A binder to the nickel-type superoxide dismutase maturation protease of Actinomycetes faces two kinds of chemistry at once. The site's strands display leucine, isoleucine, valine and tryptophan, while arginines and a lysine lie among and around them. The problem is to cover the nonpolar surface while accommodating these positive charges.

Target sequence: MILAWPLRIVEVHGPSMVPALRHGDRLVVWLRRPRRMPKVGTVVVVELPDRPLAVKRLAAVDGDRVRLEGDNEFASTDSRTLGALPSTAVRGRVLLRLWPRPGRVPKPVRP

Starting minibinder, 67 residues: DEDSFDNYLLKVTIFRDGEVSTWIFNIADEDMELPRDGTPDSVIIELFERDKNGNFVVVQTPIPIAQ

In silico complex, binder last:
């Protein structure tokens, strides 16, 4: 099988995006670094220092720096502890969840 | 650039309880809704790209998702 485009299916591991995404959720992602950051609130695929690729919500954009935050602050290693990250940490974006219930990724419940 | 997403359609085919439903949307469409009626038996994803003539053609083999 030859992959032609950046569309990928990924599985969520861990609780960092609860309640929007849960361990075992399968997502359609566009795995290509954006030229411009998506709007704040978008769920993105990210490379954090010394960690495998993860999904986080884009919380802020400031020049070539971004803040990335999991929806579950009690279970997320993100900008709350790591600070602002280079925008190149954003490796792609989540388009939708397909499993176990197809749908858009819900927006966070608080601002 | 952000307009590049307008060149792509995603086709989602959902199989559940012997029934098939198909959803097609532009991947830039943040308002798209899919049915939330429980867990599918399987899902197939296909990606289409707008060619030079404006026609959407499949550019990635279908990706099946099953348990």

All structures and binding changes described here are predictions of a computational model, not experimental observations. Each variant is made from, and compared with, the best design so far, called the parent sequence. Mutations are always in the binder.

## Variant 1

Pro35→Ala and Pro40→Asn replace two loop prolines. Pro35 only grazes target Pro102, whereas Pro40 rests against target Trp99 and Pro102. The pair is predicted to weaken binding and is dropped. The model cannot place this binder reliably, so its contacts are unknown. Proline restricts the backbone, and removing two may loosen the loop.

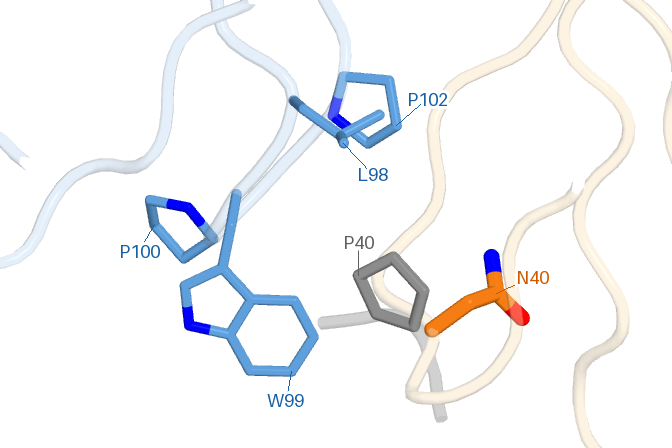
Pro40→Asn with target Leu98, Trp99, Pro100 and Pro102; close-ups show the old side chain in gray, the new in orange and target residues in blue. These views use one predicted model apiece and draw its polar contacts as dashes; the text follows the consensus of the predictions, so the two can differ.

## Variant 2

Glu30→Thr and Met32→His alter loop residues that both make backbone hydrogen bonds to target Arg104. Glu30 also forms a salt bridge with target Lys39, and Met32 lies against target Leu96. Predicted binding is essentially unchanged, and the parent sequence stays. Thr30 only brushes target Arg93 and Arg104, and His32 target Leu95, Leu96 and Arg104, suggesting that the original contacts are dispensable here.

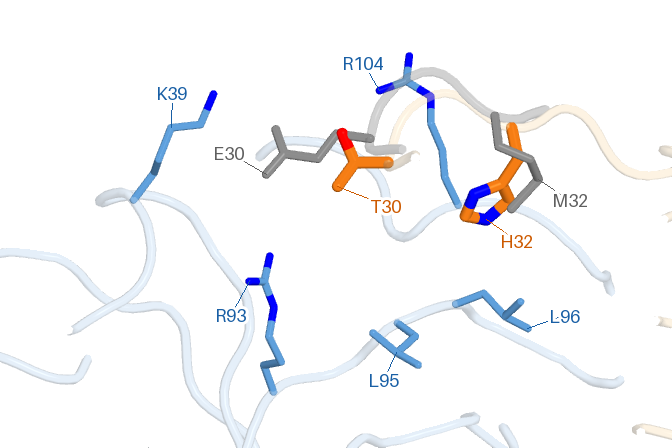
Glu30→Thr and Met32→His with target Lys39, Arg93, Leu95, Leu96 and Arg104.

## Variant 3

Glu49→Lys reverses the charge of a strand residue touching target Trp5. The mutation is predicted to strengthen binding and enters the parent sequence. Lys49 touches the same tryptophan, while contacts shift elsewhere: binder Leu10, Met32 and Glu33 gain packing against target Val28, Leu95 and Arg104, respectively, and some others lapse. A cation may suit the electron-rich indole ring better than a carboxylate does.

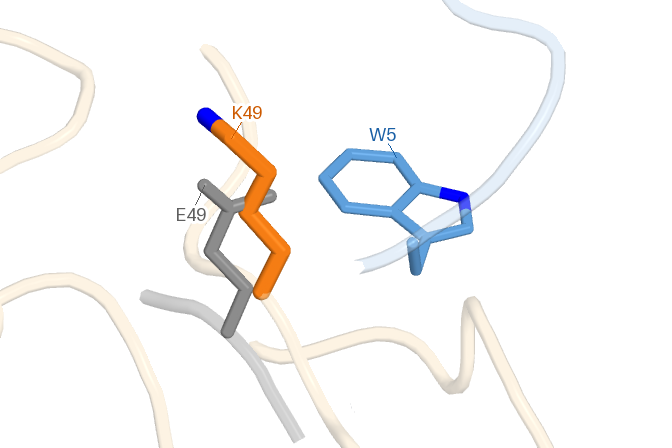
Glu49→Lys beside target Trp5.

## Variant 4

Pro64→Trp enlarges a strand residue that scarcely reaches target Ile9. The calculation disfavors the change, and it is not kept. Trp64 finds no stable partner, and binder Gln60 and Pro62 lose contact with target Leu7. The substitution may disturb neighboring packing without burying the new ring against the target.

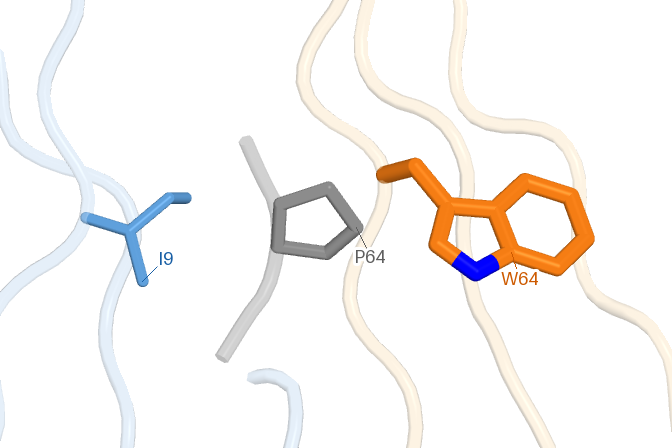
Pro64→Trp near target Ile9.

## Variant 5

Met32→Phe puts an aromatic ring where methionine now contacts target Leu95 and Leu96. This variant is predicted to bind worse, so Met32 remains. Phe32 lies against target Arg104 instead of the leucines. Since histidine was tolerated in variant 2 with little packing, the difficulty may be fitting the larger, nonpolar ring.

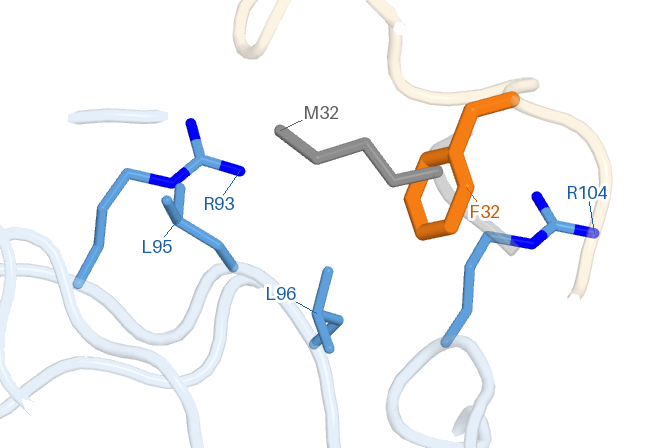
Met32→Phe with target Arg93, Leu95, Leu96 and Arg104.

## Variant 6

Met32→Asp changes the same contact with target Leu95 and Leu96, while Ile65→Trp replaces a strand residue touching target Ile9 and Arg26. The combination is computed to be unfavorable and is set aside. Asp32 makes a backbone hydrogen bond to target Arg104, and Trp65 contacts target Arg26 and Trp99. Both abandon aliphatic partners, so either could be responsible.

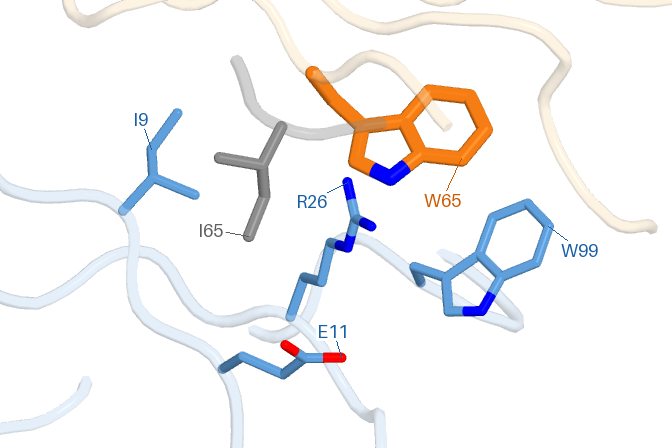
Ile65→Trp with target Ile9, Glu11, Arg26 and Trp99.

## Variant 7

Glu30→Asp shortens the side chain paired with target Lys39. Thr39→Ile replaces a loop residue that contacts target Trp99 and Pro100 and hydrogen-bonds to the latter's backbone. Together they are predicted to weaken binding greatly, and neither is kept. No dependable bound structure emerges. Because position 30 tolerated change in variant 2, loss of the Thr39 hydroxyl is a plausible but unproven cause.

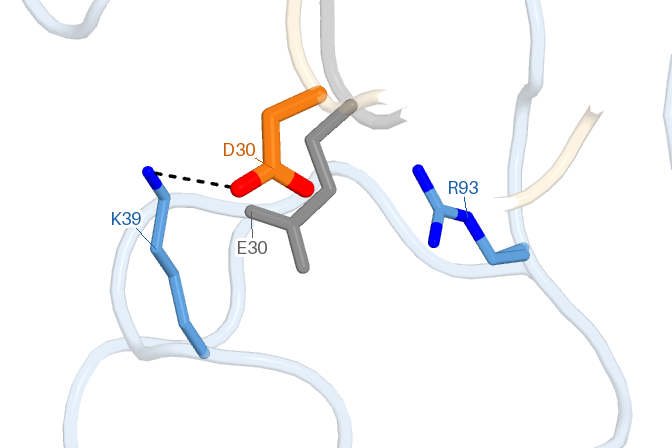
Glu30→Asp with target Lys39 and Arg93.

## Variant 8

Tyr8→Ile and Leu47→His alter two strands. In the parent sequence, Tyr8 meets target Trp5 and Trp30, and Leu47 meets target Leu7 and Trp30. The variant is predicted to bind far worse and is discarded. Its placement is too uncertain to assign contacts, but removing an aromatic ring and adding a polar one could each disrupt this hydrophobic cluster.

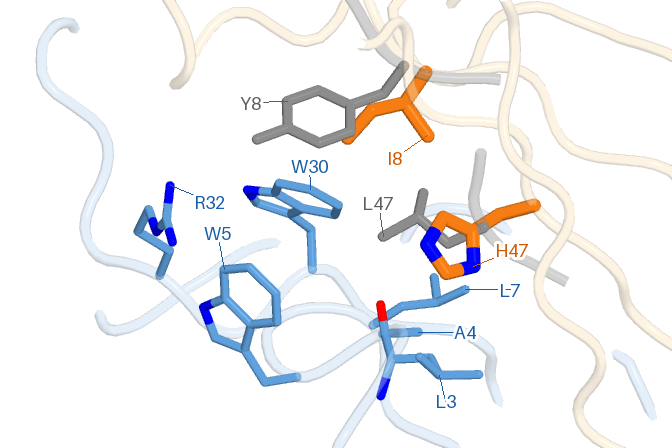
Leu47→His and Tyr8→Ile with target residues including Trp5, Leu7 and Trp30.

## Variant 9

Lys49→Val and Gln60→Val replace two neighbors of target Trp5. Gln60, in a loop, also contacts target Leu7 and hydrogen-bonds to its backbone. The pair is disfavored by the calculation, leaving the parent sequence unchanged. Both valines touch Trp5, but Val60 loses both interactions with Leu7. Valine's short, nonpolar side chain may explain that loss, and removing the charge at binder position 49 may also matter.

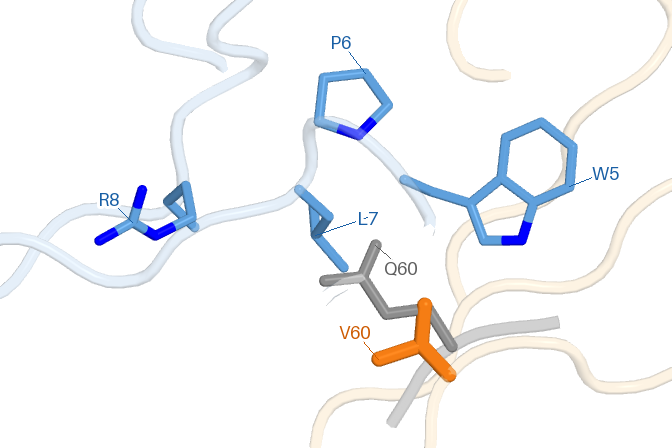
Gln60→Val with target Trp5, Pro6, Leu7 and Arg8.

## Variant 10

Asp31→Leu changes a loop residue with no persistent target contact in the parent sequence. It is computed to be strongly unfavorable, so Asp31 stays. Leu31 merely skims target Arg104, and the contacts do not explain so large an effect. Aspartate may support the loop's shape or complement the target's positive charge from a distance.

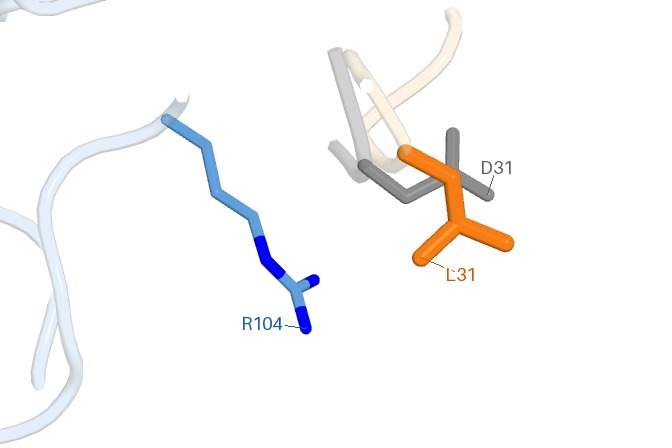
Asp31→Leu near target Arg104.

## Variant 11

Phe5→Ile changes a loop contact with target Trp30, and Glu30→Gln neutralizes the partner of target Lys39. The calculation finds little difference, and neither mutation is adopted. Ile5 still touches the tryptophan, while Gln30 lies against the lysine without a salt bridge. That ion pair again appears to contribute little.

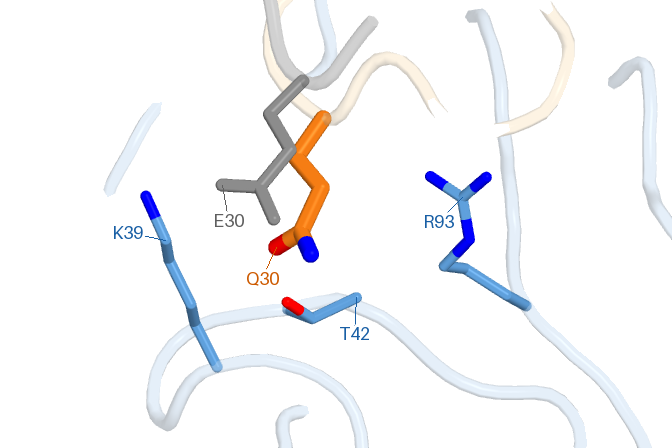
Glu30→Gln with target Lys39, Thr42 and Arg93.

## Variant 12

Glu33→Leu and Arg36→Ala remove two loop charges. Glu33 packs and pairs with target Arg104, while Arg36 sits near the like charge of target Arg97. The variant is predicted to bind worse and is not retained. Ala36 gains a backbone hydrogen bond to target Arg101 and touches target Pro102, but Leu33 has no lasting contact. Losing a polar partner for Arg104 may outweigh any relief of repulsion.

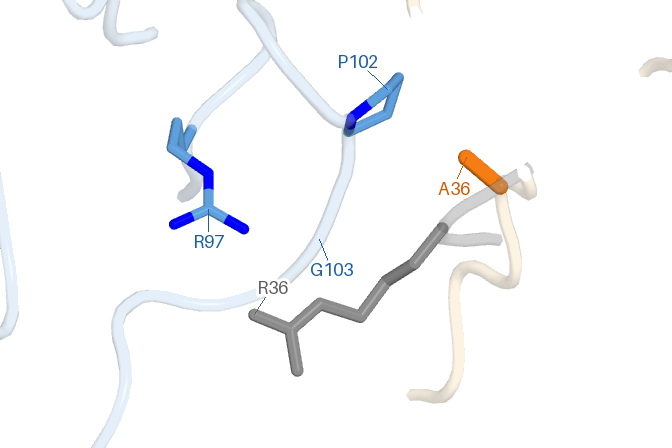
Arg36→Ala with target Arg97, Pro102 and Gly103.

## Variant 13

Glu33→Asn replaces the acid paired with target Arg104, and Pro64→Trp again changes the residue at the edge of target Ile9. The calculation favors this combination, and both mutations join the parent sequence. Asn33 lies against Arg104 and hydrogen-bonds to its backbone, while Trp64 still lacks a steady partner. Variant 4 differs only at position 33, so the credit goes to asparagine, whose short amide may suit the target backbone.

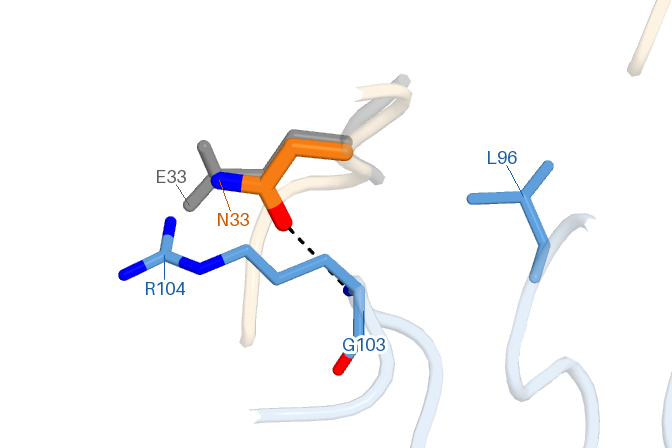
Glu33→Asn with target Leu96, Gly103 and Arg104.

## Variant 14

Ile27→Gly removes the side chain of a loop residue that contacts target Trp30 and makes a backbone hydrogen bond to target Arg93. The mutation is predicted to weaken binding sharply and is dropped. Gly27 loses both interactions and is left only marginally near Arg93. Isoleucine probably both covers the tryptophan and steadies the loop.

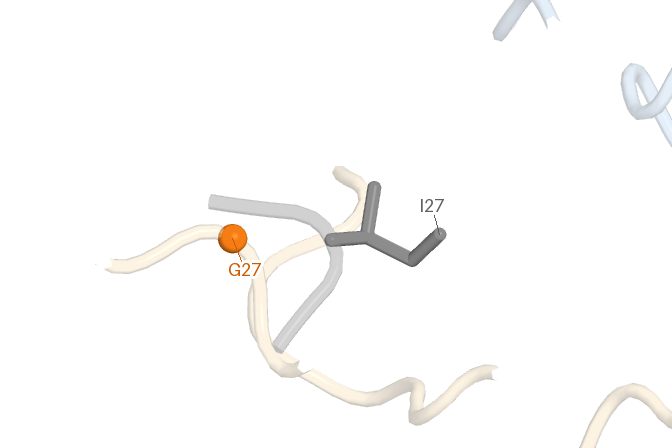
Ile27→Gly, with the old binder superimposed on the new pose and no target residue close enough to draw.

## Variant 15

Pro40→Trp introduces a large ring where proline meets target Trp99 and Pro102. This variant is predicted to bind much worse, so Pro40 remains. Trp40 keeps both partners and adds packing and a hydrogen bond with target Leu98, the latter to its backbone. Elsewhere, binder Ile27 loses its hydrogen bond to target Arg93, and binder Leu10 leaves target Val28. Compact, rigid proline may seat the whole binder in a way that extra local contacts cannot replace.

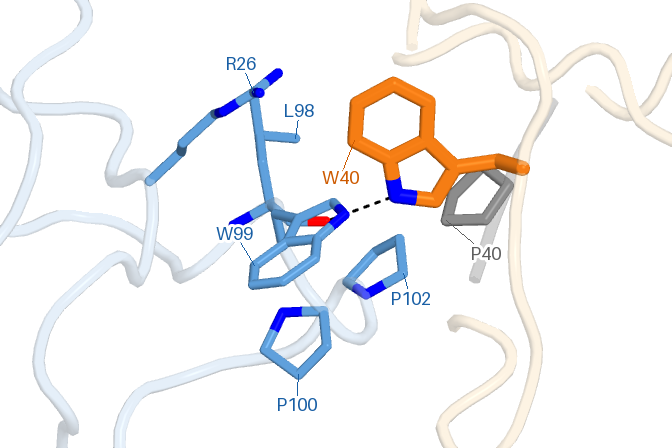
Pro40→Trp with target Arg26, Leu98, Trp99, Pro100 and Pro102.

## Variant 16

Phe5→Glu places an acid where phenylalanine touches target Trp30, and Arg36→Tyr removes a positive charge near target Arg97 and Arg104. The pair is predicted to strengthen binding, and both are carried forward. Glu5 keeps the Trp30 contact and adds a salt bridge to target Arg93, while Tyr36 rests on target Pro102, although binder Asn33 loses its hydrogen bond. Both mutations plausibly improve charge complementarity, and their contributions cannot be separated.

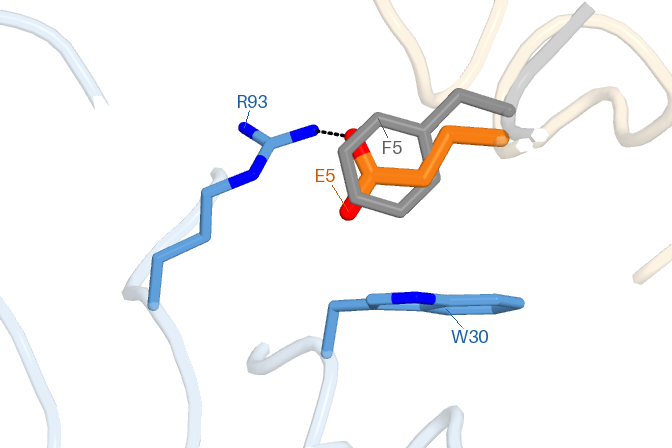
Phe5→Glu with target Trp30 and Arg93.

## Variant 17

Glu5→Lys reverses the charge beside target Trp30 and Arg93, and Leu34→Val shortens a loop residue touching target Leu96 and Gly103. The result is computed to be unfavorable, and the parent sequence stands. Lys5 holds no stable contact, whereas Val34 keeps Leu96 and trades Gly103 for target Pro102. The lost salt bridge is a likely cause, though valine may contribute.

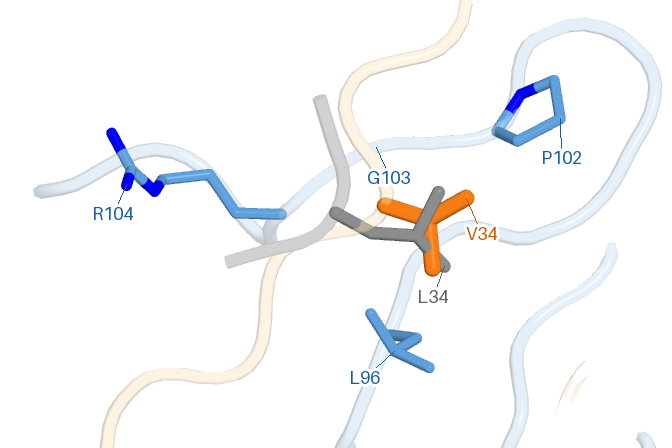
Leu34→Val with target Leu96, Pro102, Gly103 and Arg104.

## Variant 18

Ile27→Thr adds polarity beside target Trp30 and Arg93, and Tyr36→Phe removes the hydroxyl from the ring on target Pro102. The variant is predicted to bind worse and is not kept. Both new residues preserve the old contacts, but binder Leu47 leaves target Trp5 and binder Ile65 leaves target Ile9. The local contacts offer no clear explanation, although threonine may cover Trp30 less effectively.

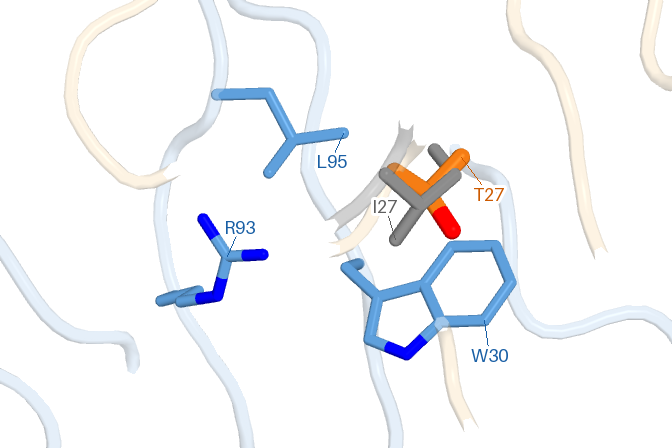
Ile27→Thr with target Trp30, Arg93 and Leu95.

## The resulting design

Variant 16 is the best overall and is predicted to bind far better than the start. It carries Phe5→Glu, Glu33→Asn, Arg36→Tyr, Glu49→Lys and Pro64→Trp, and its interface is modelled with confidence.

Final sequence: DEDSEDNYLLKVTIFRDGEVSTWIFNIADEDMNLPYDGTPDSVIIELFKRDKNGNFVVVQTPIWIAQ

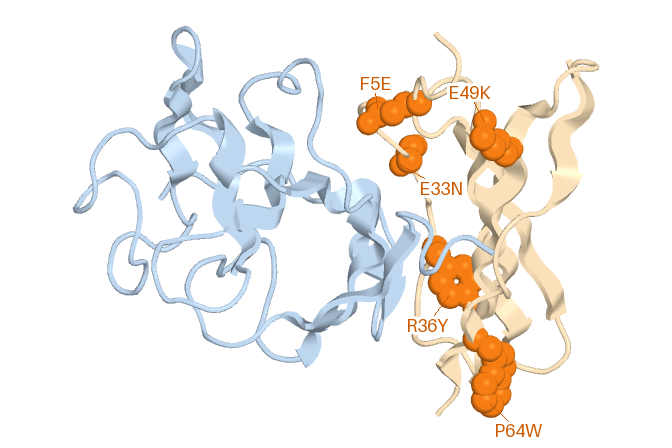
The final complex, with the target in pale blue, the binder in pale orange and side chains that differ from the start as orange spheres.

The predictions favor a hydrophobic center, with binder Tyr8, Leu10, Ile27, Ile45 and Leu47 covering target Trp5, Leu7, Val28, Trp30 and Leu98. Alongside it, they favor flexible aliphatic residues at binder positions 32 and 34 against target Leu95 and Leu96, and Thr39 and Pro40 against the target loop from Trp99 to Pro102. Binder Gln60 and Ile65 extend the interface over target Leu7 and Ile9. Single mutations support Ile27, Met32 and Pro40 directly, while the other preferences rest on paired changes or modelled contacts.

Around this center, the calculations favor polar residues matched to their neighbors: lysine at binder position 49 beside target Trp5, asparagine at 33 beside target Arg104, and an acid at 5 facing target Arg93 together with uncharged tyrosine at 36. Binder Asp1 and Asp3 pair with target Arg35 and Arg32, whereas the charge at binder position 30 appears optional. The changes to avoid, by prediction, are stripping the side chain from Ile27, placing bulky aromatics at 32 or 40, disrupting Tyr8 and Leu47 together, and replacing Asp31 with leucine, even though that aspartate has no steady contact with the target.